Student: What surface does this antibody Fv cover on bacterial small ribosomal subunit protein uS3?

The target sequence is: MGQKVNPIGFRVGISRDWSSRWFAGKKDYADFALEDLEIRKILKKKFELAGIKSVDIERSLNEITIIVKVSKPGMVIGKGGLLAEEAKDLLKKATKSKVSLNVEEVKVPEIEAQLVADYICRQLKRRLPYRRVASAAATSAMDRGAKGVRIRLAGLLSGGNSIARTEIVYKGSVPAQTLRADIDYARVHCLMLYGMIGVKVWIYKGELEI

The starting Fv is: VH: QVQLQESGPGLVAPSQSLSITCTVSGFSLRSVLVNWVRQPPGKGLEWLGMIFTARDIYYNSALKSRLSISKDNSKSQVFLKMNSLHTDDTARYYCAREFFYPMDYWGQGTTLTVSS VL: DIVLTQSPASLSASVGETVTITCRASGNINKNLAWYQQKQGKSPQLLVYSADRLADGVPSRFSGSGSGTQYSLKINSLQPEDFGSYYCQHQDEGSDTFGGGTKLEIK

Predicted structure:
Amino acid sequence: MGQKVNPIGFRVGISRDWSSRWFAGKKDYADFALEDLEIRKILKKKFELAGIKSVDIERSLNEITIIVKVSKPGMVIGKGGLLAEEAKDLLKKATKSKVSLNVEEVKVPEIEAQLVADYICRQLKRRLPYRRVASAAATSAMDRGAKGVRIRLAGLLSGGNSIARTEIVYKGSVPAQTLRADIDYARVHCLMLYGMIGVKVWIYKGELEI
Amino acid sequence: QVQLQESGPGLVAPSQSLSITCTVSGFSLRSVLVNWVRQPPGKGLEWLGMIFTARDIYYNSALKSRLSISKDNSKSQVFLKMNSLHTDDTARYYCAREFFYPMDYWGQGTTLTVSS
Amino acid sequence: DIVLTQSPASLSASVGETVTITCRASGNINKNLAWYQQKQGKSPQLLVYSADRLADGVPSRFSGSGSGTQYSLKINSLQPEDFGSYYCQHQDEGSDTFGGGTKLEIK
């Protein structure tokens, strides 16, 4: 015989989507699930270039709170917040609800030029070979999605060396002259026992299509 | 996910040798440094050494004569060996990744007891 | 070799208080210093690197400061989860050293 042992509360009260957190009665569940899909579709299309990592949707009685976790938050917010307001207007139109849009940055440290520069400096202070250190950093950045990496080291790179040198490590290519290129740049002055080493890092993340 | 896990013998007699394996996942050993750190019961942290490449290995100067660190990139494993064990070598032994931050990911540690 | 001296060795404070832990180096270490938190029975976790830079995911109530030979870790508005031991660490020419640790107990 059929047995009914389904806890209504678990089916009705909790969304099973990892990126959606809300409670709904059985009647409203399908409507909210379809709304969540539409919300994600709109944001994915509008902010395709921002590097969306997740879209979390929370619902209260009268308000939908959307948390967009991106690598490039400026491309979601825009100048003066204009792009974020456009997105909110689209979402209000699609859901007929009060919408709160929150933008959070997600960092990938392997493609953060400042962190890469600091890493190189720390390993040079350990007297690790500068070419192996810079090459490892560049390889890691490329493995995590960089389109190109340039690392420039200048100074007394060999420690006991009597002459200053400039060494450059490349992976991929870094466009030098396009305003549409998304390049993360950092410079660190690395104080060594025997002098200063300049560390410059360029990480090319892709072109802006606009 | 970045993970490190230590495995070792648990109990070893004095004067014998220790071998601990650190198995990593979620990253390549070729691009990182791996540090070894120990902590005697109720005491602080003591750095043992680190490895970057097979040619770039550094040891705690007080322990250098008894230590050997190596790795196998293809197996994602780092090895710590320590000879001539004393009861003072009783500790929890950690491996820790150093990459863009100092020691940002640590294993759970493995306890070594040196006892007759 | 650089020796790191932490003080105090142990410290008791109430939730909501502000505490400061110090680390003194035997020579100039040029901000090459990190702070770690270790909860009892757990592995250490990085809090601060380069003396004053907060690691990812670390609450903003933690802050590091200092230069030369004198360094501090400050915890504002102490929370129950901040109980544990704190270690400073210096990296130099192929070697590391840790301070002796500070045990923070919450009343």
């Amino acid at each position: 015989m059929g047995q009914k042992v389904n806890p209504i509360g678990f089916r009705v009260g909790i969304s099973r989507d990892w990126s959606s957190r809300w409670f709904a009665g059985k009647k409203d569940y399908a409507d909210f699930a379809l709304e969540d899909l539409e919300i994600r579709k709109i944001l994915k299309k509008k902010f395709e270039l921002a590097g969306i990592k997740s879209v979390d949707i929370e619902r209260s009685l009268n308000e939908i709170t959307i948390i967009v976790k991106v690598s490039k938050p400026g491309m979601v917010i825009g100048k003066g917040g204009l792009l974020a307001e456009e997105a909110k207007d689209l979402l209000k139109k699609a859901t007929k609800s009060k919408v709160s849009l929150n933008v959070e940055e997600v960092k990938v440290p392997e493609i953060e030029a400042q962190l890469v520069a600091d890493y190189i400096c720390r390993q040079l202070k350990r007297r690790l070979p500068y070419r192996r250190v810079a090459s490892a950093a560049a390889t890691s950045a490329m493995d995590r999605g960089a389109k190109g990496v340039r690392i420039r080291l200048a100074g007394l790179l060999s420690g006991g060396n009597s002459i200053a040198r400039t060494e450059i490590v490349y992976k991929g290519s870094v466009p030098a002259q396009t305003l549409r290129a998304d390049i993360d740049y950092a410079r660190v002055h690395c104080l060594m026992l025997y002098g200063m080493i300049g560390v410059k890092v360029w990480i090319y993340k892709g072109e802006l299509e606009i | 996910q970045v993970q490190l896990q230590e495995s070792g013998p648990g109990l070893v007699a004095p004067s014998q040798s220790l071998s601990i394996t650190c198995t990593v996942s979620g990253f390549s050993l070729r691009s990182v440094l791996v540090n070894w750190v120990r902590q005697p019961p109720g005491k602080g942290l003591e750095w043992l050494g680190m490895i970057f490449t097979a040619r770039d290995i550094y040891y705690n100067s007080a322990l250098k004569s008894r230590l050997s660190i190596s790795k196998d990139n293809s197996k994602s494993q780092v090895f710590l060996k320590m000879n001539s064990l004393h009861t003072d070598d009783t500790a929890r032994y950690y491996c820790a990744r150093e990459f863009f931050y100092p020691m940002d990911y640590w294993g759970q540690g493995t306890t070594l007891t040196v006892s007759s | 070799d650089i020796v790191l001296t932490q003080s105090p060795a142990s410290l008791s404070a109430s939730v909501g208080e502000t505490v400061t832990i110090t680390c003194r180096a035997s020579g100039n270490i040029n901000k090459n210093l990190a702070w770690y938190q270790q909860k009892q029975g757990k592995s250490p976790q990085l809090l601060v690197y380069s003396a004053d830079r907060l690691a990812d995911g670390v609450p903003s109530r933690f802050s590091g400061s200092g230069s030369g030979t004198q360094y501090s870790l400050k915890i504002n508005s102490l929370q129950p989860e901040d109980f544990g031991s704190y270690y400073c660490q210096h990296q130099d020419e192929g070697s590391d050293t840790f301070g002796g640790g500070t045990k923070l107990e919450i009343k």

Tutor: Mainly two helices and their adjoining loops, where arginines lie among hydrophobic side chains. All structures and binding outcomes here are computed, not measured. Numbering runs sequentially along each chain. HC and LC mark the antibody's heavy and light chains, and residues without either label belong to the target.

Student: Taking this Fv as the baseline, does HC p.Ser31Leu/p.Phe100Gln strengthen or weaken the complex?

Tutor: It is predicted to weaken it greatly, leaving no reliable pose. In the baseline, HC Ser31 hydrogen-bonds to Ser140, while HC Phe100 rests against Pro109, Glu110, Val116 and Tyr119. Leucine lacks the hydroxyl, and glutamine probably suits that largely hydrophobic patch poorly. Either could be responsible.

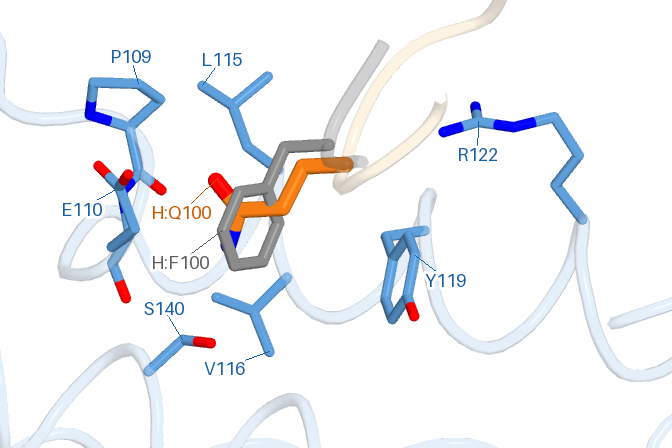
HC p.Phe100Gln overlaid on the baseline pose near Pro109, Val116 and Tyr119, with the old side chain gray, the new one orange and target residues blue. These views use one predicted model apiece and draw its polar contacts as dashes; the discussion ignores those that don't recur across predictions.

Student: What affinity change is expected for HC p.Ser31Asp/p.Glu98Gly?

Tutor: A predicted decrease. HC Asp31 trades the Ser140 hydrogen bond for a salt bridge with Arg132 and contact with Ala136. But glycine removes HC Glu98's salt bridges to Arg122 and Arg126 and its hydrogen bond to Gln123, and the pose shifts. Those losses plausibly outweigh the gain.

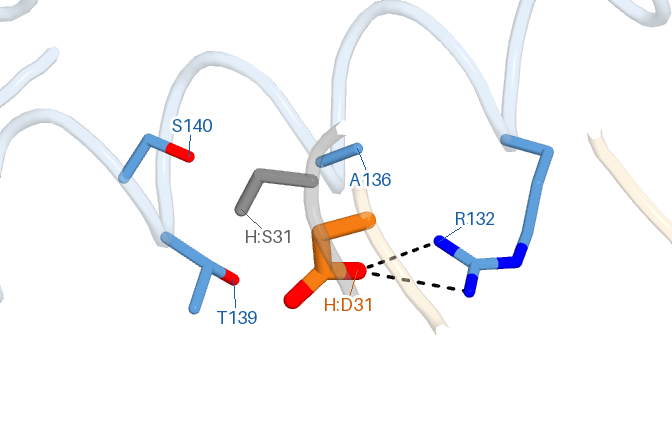
HC p.Ser31Asp with Arg132, Ala136 and Ser140.

Student: Is the interaction likely to be reinforced by LC p.Asp92Tyr?

Tutor: Yes, likely reinforced, and this mutant becomes the baseline. The aspartate only grazes Lys125 and Arg126, whereas tyrosine packs against Lys125. An aromatic ring can lie along a lysine's hydrocarbon stem, which seems more useful here than a poorly engaged charge, even though LC Glu93 loses some packing on Arg127.

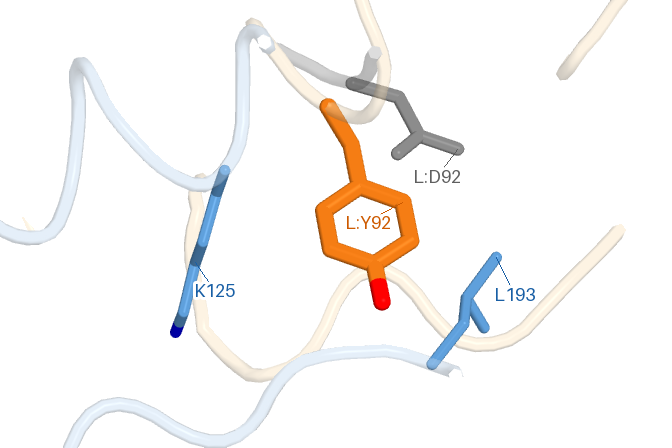
LC p.Asp92Tyr with Lys125 and Leu193.

Student: Is binding diminished with HC p.Met50Asp plus LC p.Asn30Tyr?

Tutor: Yes, predicted binding falls sharply, and no dependable pose emerges. In the baseline, HC Met50 touches Leu128 and LC Asn30 touches Leu191. A carboxylate against leucine could be costly, or tyrosine could be too bulky; this pair cannot separate the two.

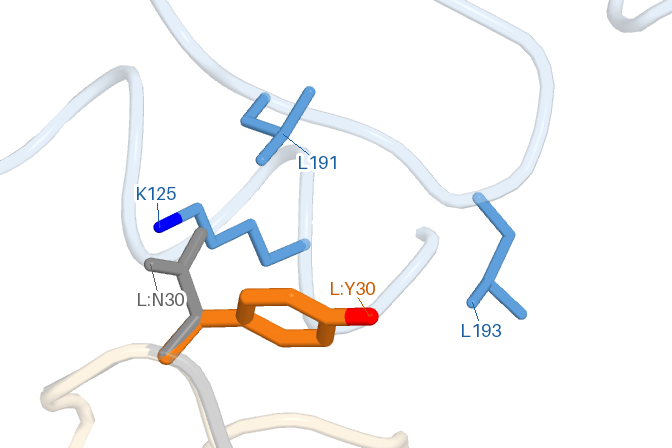
LC p.Asn30Tyr overlaid on the baseline pose near Lys125, Leu191 and Leu193.

Student: Does LC p.Asp56Met/p.Glu93Arg leave binding unchanged?

Tutor: No, modelled binding goes down a long way. LC position 56 gains a contact with Met75, having had no steady partner. However, LC Glu93 gives up its salt bridge with Arg127, its backbone hydrogen bond with Lys125 and its contact with Leu193. The new arginine sits against Arg127, so repulsion is a likely cause.

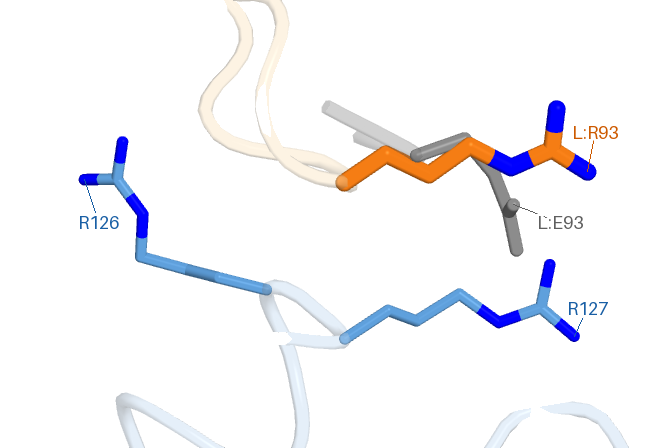
LC p.Glu93Arg with Arg126 and Arg127, the baseline overlaid on the mutant's pose.

Student: Does HC p.Ser31Asp/p.Leu33Asp/p.Pro102Ile make the complex stronger or weaker?

Tutor: Much weaker in the prediction, with no trustworthy pose. In the baseline, HC Ser31 now only brushes the target, HC Leu33 packs against Tyr119 and Gln123, and HC Pro102 meets Arg122. Burying a charge in the leucine's place may hurt, as may freeing the loop from proline's constraint.

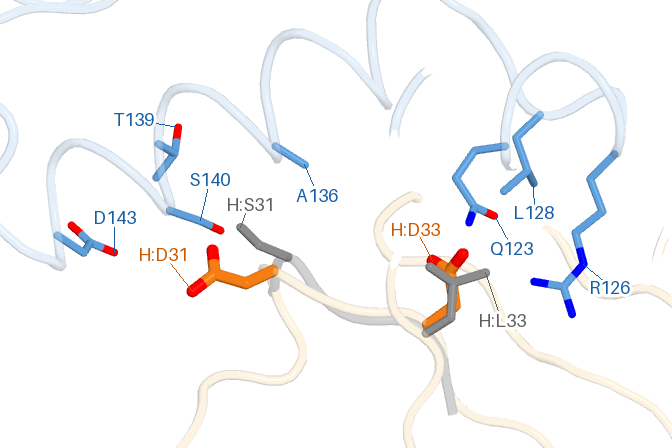
HC p.Ser31Asp/p.Leu33Asp overlaid on the baseline pose near Gln123, Leu128 and Ala136.

Student: How is affinity expected to change with HC p.Ser31His plus LC p.Asn30Ile/p.Arg53Lys?

Tutor: An increase is expected, making this the baseline. HC His31 reaches Ala136 and Thr139. LC Ile30 extends the Leu191 contact to Met192 and Leu193 and adds a backbone hydrogen bond to Lys125. LC Lys53 preserves the salt bridge with Asp118. Fuller packing probably helps, but no single mutation can take the credit.

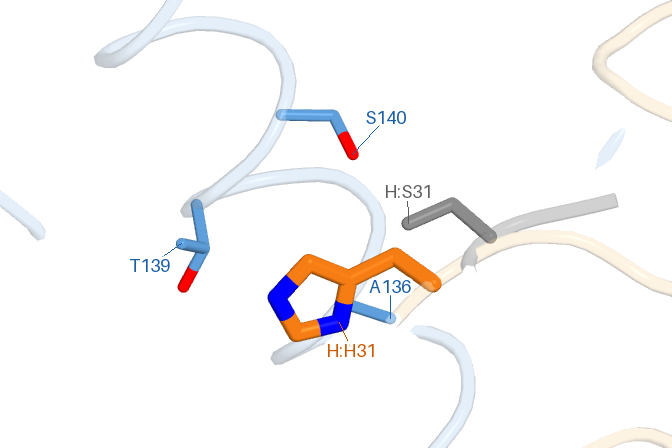
HC p.Ser31His with Ala136, Thr139 and Ser140.

Student: Is HC p.Phe52Tyr plus LC p.Gly94Leu likely to reinforce the interaction?

Tutor: No, likely to undermine it. HC Phe52 nestles among Leu128, Arg132, Val133 and Ala136; tyrosine exchanges that packing for a hydrogen bond to the Arg132 backbone. LC Leu94 loses glycine's backbone hydrogen bond with Arg126 and makes only glancing contacts. The pose shifts, perhaps because the hydroxyl fits badly in a hydrophobic site.

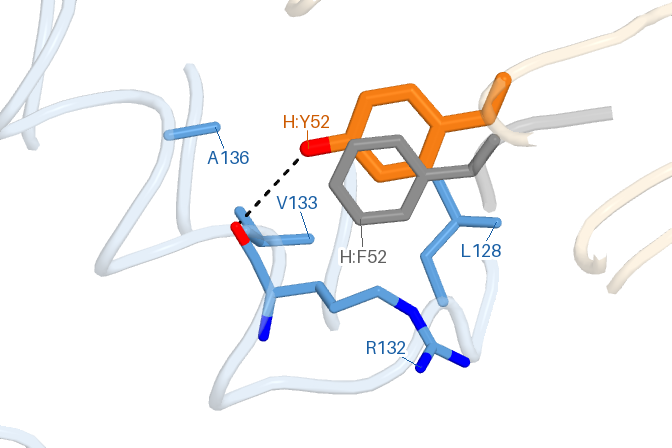
HC p.Phe52Tyr with Leu128, Arg132, Val133 and Ala136.

Student: Does HC p.Ala54Pro/p.Phe100Tyr plus LC p.Gln91Ser diminish binding?

Tutor: No, predicted binding is essentially undiminished, and the baseline stays. HC position 54 has no steady partner either way. HC Tyr100 keeps Pro109, Glu110, Val116 and Tyr119, but loses Ala137, Ser140 and the backbone hydrogen bond to Arg122. LC Ser91 largely withdraws from Arg126. A salt bridge between HC Glu98 and Arg122 may compensate.

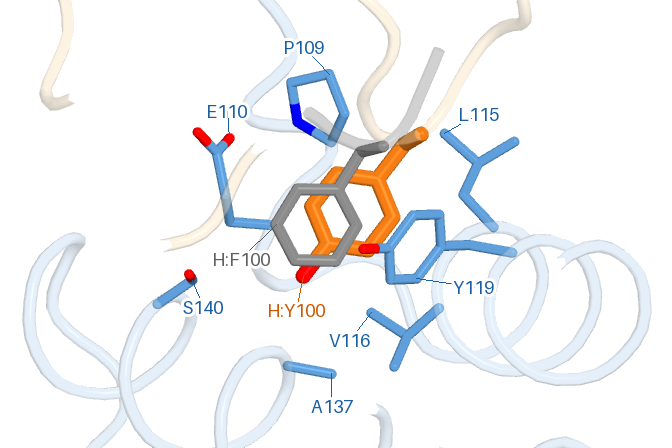
HC p.Phe100Tyr with Pro109, Glu110, Val116 and Tyr119.

Student: Is binding unchanged by HC p.Phe52Tyr plus LC p.Ile30Gly/p.Tyr92Asn?

Tutor: No, computed binding goes down. HC Tyr52 touches Leu128 and Arg132 but misses Val133 and Ala136. LC Gly30 abandons Lys125 and the Leu191 to Leu193 stretch, and LC Asn92 loses the ring's contacts with Lys125 and Leu193. The pose shifts, and packing is thinner on both chains, so blame may be shared.

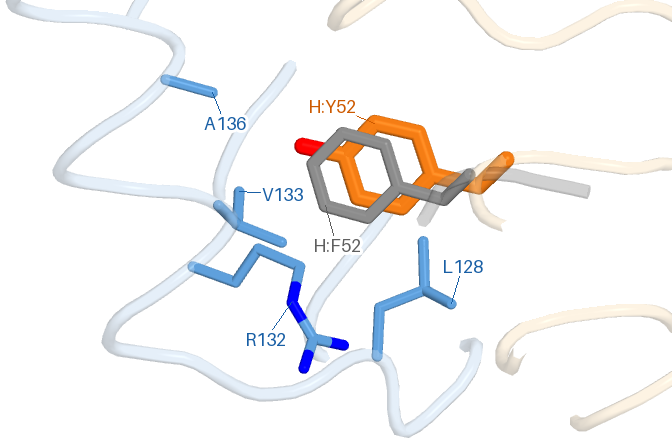
HC p.Phe52Tyr beside Leu128, Arg132, Val133 and Ala136.

Student: Does LC p.Ser50Asn/p.Tyr92Gln strengthen or weaken the complex?

Tutor: Neither, by the prediction, so the baseline stands. LC position 50 stays at the fringe, near Arg122, and LC Gln92 only skims Lys125 and Leu193. The ring seems dispensable here, perhaps because LC Ile30 covers the same area. Its earlier benefit may also have come partly from removing aspartate.

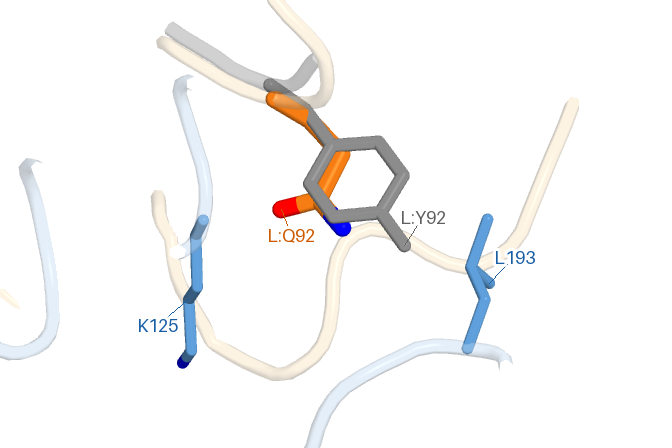
LC p.Tyr92Gln with Lys125 and Leu193.

Student: What is the expected affinity change for HC p.Tyr101Phe?

Tutor: None to speak of is predicted, and we keep the baseline. The pose moves, but either ring packs against Pro109 and Leu115, suggesting that the hydroxyl adds little.

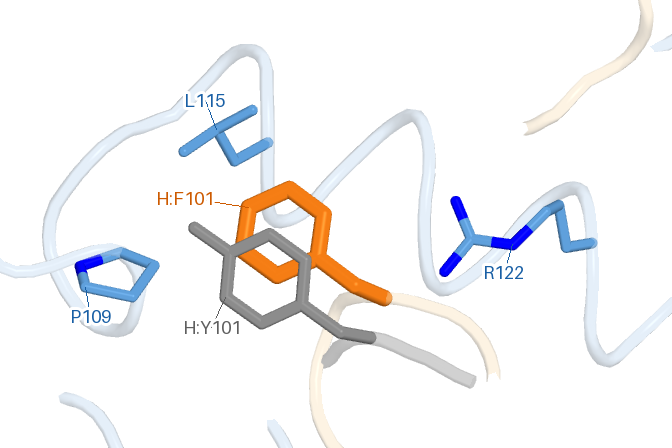
HC p.Tyr101Phe with Pro109, Leu115 and Arg122.

Student: Is the interaction likely to be reinforced by HC p.Tyr101Asp?

Tutor: No, likely undermined. Aspartate finds a salt bridge with Lys72 in a shifted pose but leaves Pro109 and Leu115, and HC Tyr58 loses its hydrogen bond to the Arg127 backbone. Since phenylalanine is tolerated, the ring's packing appears worth more than this ion pair.

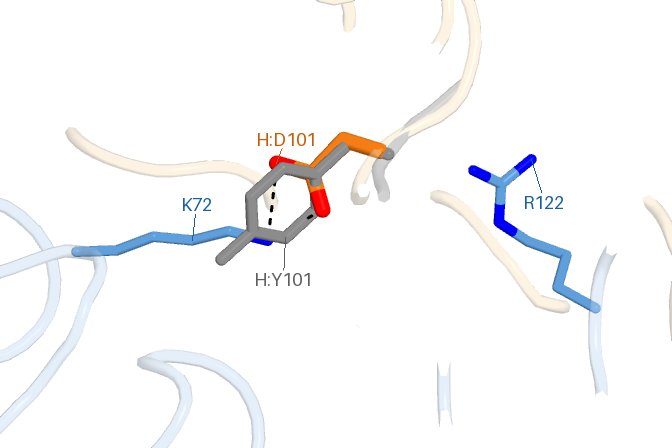
HC p.Tyr101Asp with Lys72 and Arg122, the baseline overlaid on the mutant's pose.

Student: Is binding diminished with HC p.His31Asn plus LC p.Ile30Asn/p.Asn32Gln?

Tutor: No, it is predicted to hold about level, leaving the baseline in place. HC Asn31 keeps Ala136 but loses Thr139. LC Asn30 retains Lys125 and Leu193, drops Met192 and hydrogen-bonds to the Leu191 backbone. LC Gln32, longer than asparagine, packs against Arg122 and Lys125 and bonds to the Arg122 backbone. The pose shifts, with new hydrogen bonds apparently offsetting lost packing.

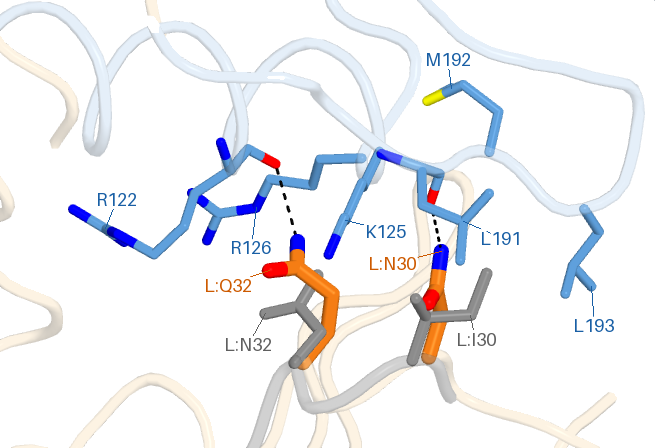
LC p.Ile30Asn/p.Asn32Gln with Arg122, Lys125, Leu191 and Leu193.

Student: Does HC p.Tyr101Ser/p.Pro102Arg plus LC p.Asn32Tyr leave binding unchanged?

Tutor: No, predicted binding drops steeply, without a credible pose. Serine removes the ring that covers Pro109 and Leu115. HC Pro102 and LC Asn32 both lie at the edge of Arg122, where arginine could be repelled and tyrosine could crowd. Any of these might contribute.

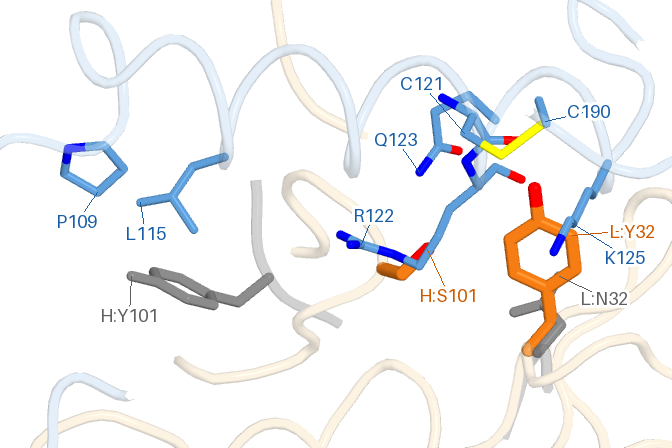
HC p.Tyr101Ser and LC p.Asn32Tyr overlaid on the baseline pose near Pro109, Leu115, Arg122 and Lys125.

Student: Does HC p.Phe100Ile plus LC p.Gly94Glu strengthen or weaken the complex?

Tutor: It is predicted to strengthen it, and becomes the baseline. As the pose shifts, HC Ile100 keeps Pro109, Glu110, Tyr119 and the backbone hydrogen bond to Arg122, exchanging Val116, Ala137 and Ser140 for Leu115. LC Glu94 swaps a backbone hydrogen bond with Arg126 for packing against Arg127. Its charge may suit this basic loop, though it forms no salt bridge. Either mutation could drive the gain.

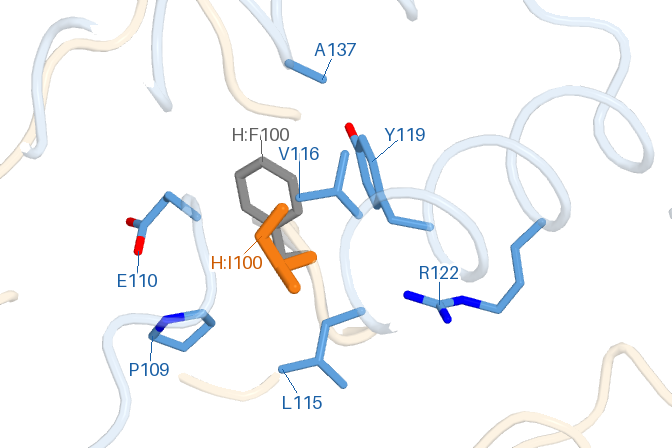
HC p.Phe100Ile with Pro109, Glu110, Leu115 and Tyr119.

Student: What affinity change is expected for HC p.Phe52His/p.Arg55Trp?

Tutor: A decrease is expected. HC His52 keeps only Arg132, losing Leu128, Val133 and Ala136, and HC Met50 also leaves Leu128. HC Trp55 removes a positive charge near Arg132 but scarcely contacts it. Any relief from repulsion seems too small to repay the lost packing.

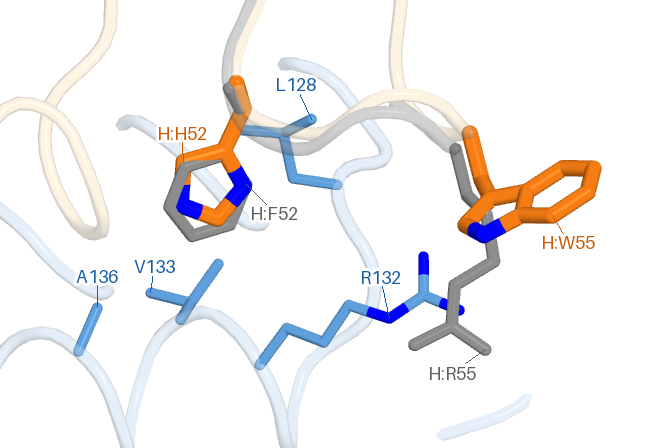
HC p.Phe52His/p.Arg55Trp with Leu128, Arg132, Val133 and Ala136.

Student: Which design comes out best?

Tutor: The current baseline, carrying HC p.Ser31His/p.Phe100Ile and LC p.Asn30Ile/p.Arg53Lys/p.Asp92Tyr/p.Gly94Glu. It is predicted to bind far better than the starting Fv, with a confidently modelled interface.

Its sequence is: VH: QVQLQESGPGLVAPSQSLSITCTVSGFSLRHVLVNWVRQPPGKGLEWLGMIFTARDIYYNSALKSRLSISKDNSKSQVFLKMNSLHTDDTARYYCAREFIYPMDYWGQGTTLTVSS VL: DIVLTQSPASLSASVGETVTITCRASGNIIKNLAWYQQKQGKSPQLLVYSADKLADGVPSRFSGSGSGTQYSLKINSLQPEDFGSYYCQHQYEESDTFGGGTKLEIK

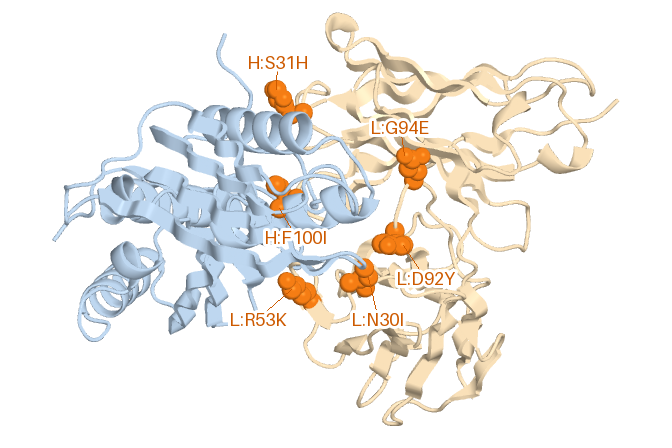
The final complex, with the target pale blue, the binder pale orange and side chains that differ from the start as orange spheres.

Student: So what does this target want from a binder?

Tutor: The predictions favor acidic partners for its arginines: HC Glu98 and LC Asp96 at Arg126, LC Glu93 at Arg127, and HC Asp56 at Arg132. Asp118 takes lysine or arginine at LC position 53.

They also favor hydrophobic cover. HC Phe52 fills the site around Leu128, Val133 and Ala136, with HC Leu33, HC Met50 and HC Tyr58 also meeting Leu128. The patch around Pro109, Leu115 and Tyr119 takes isoleucine or an aromatic residue at HC position 100 and a ring at HC position 101. The edges are more forgiving: HC His31 packs on Ala136 and Thr139, and LC Ile30 and LC Tyr92 pack near Lys125 and Leu193, but some polar substitutes are tolerated.

Avoid aspartate at HC position 101. With less certainty, because the mutations come in groups, avoid making HC Phe52 more polar, stripping HC Glu98, facing Arg127 with another arginine, or replacing hydrophobic contacts with charged or small polar side chains.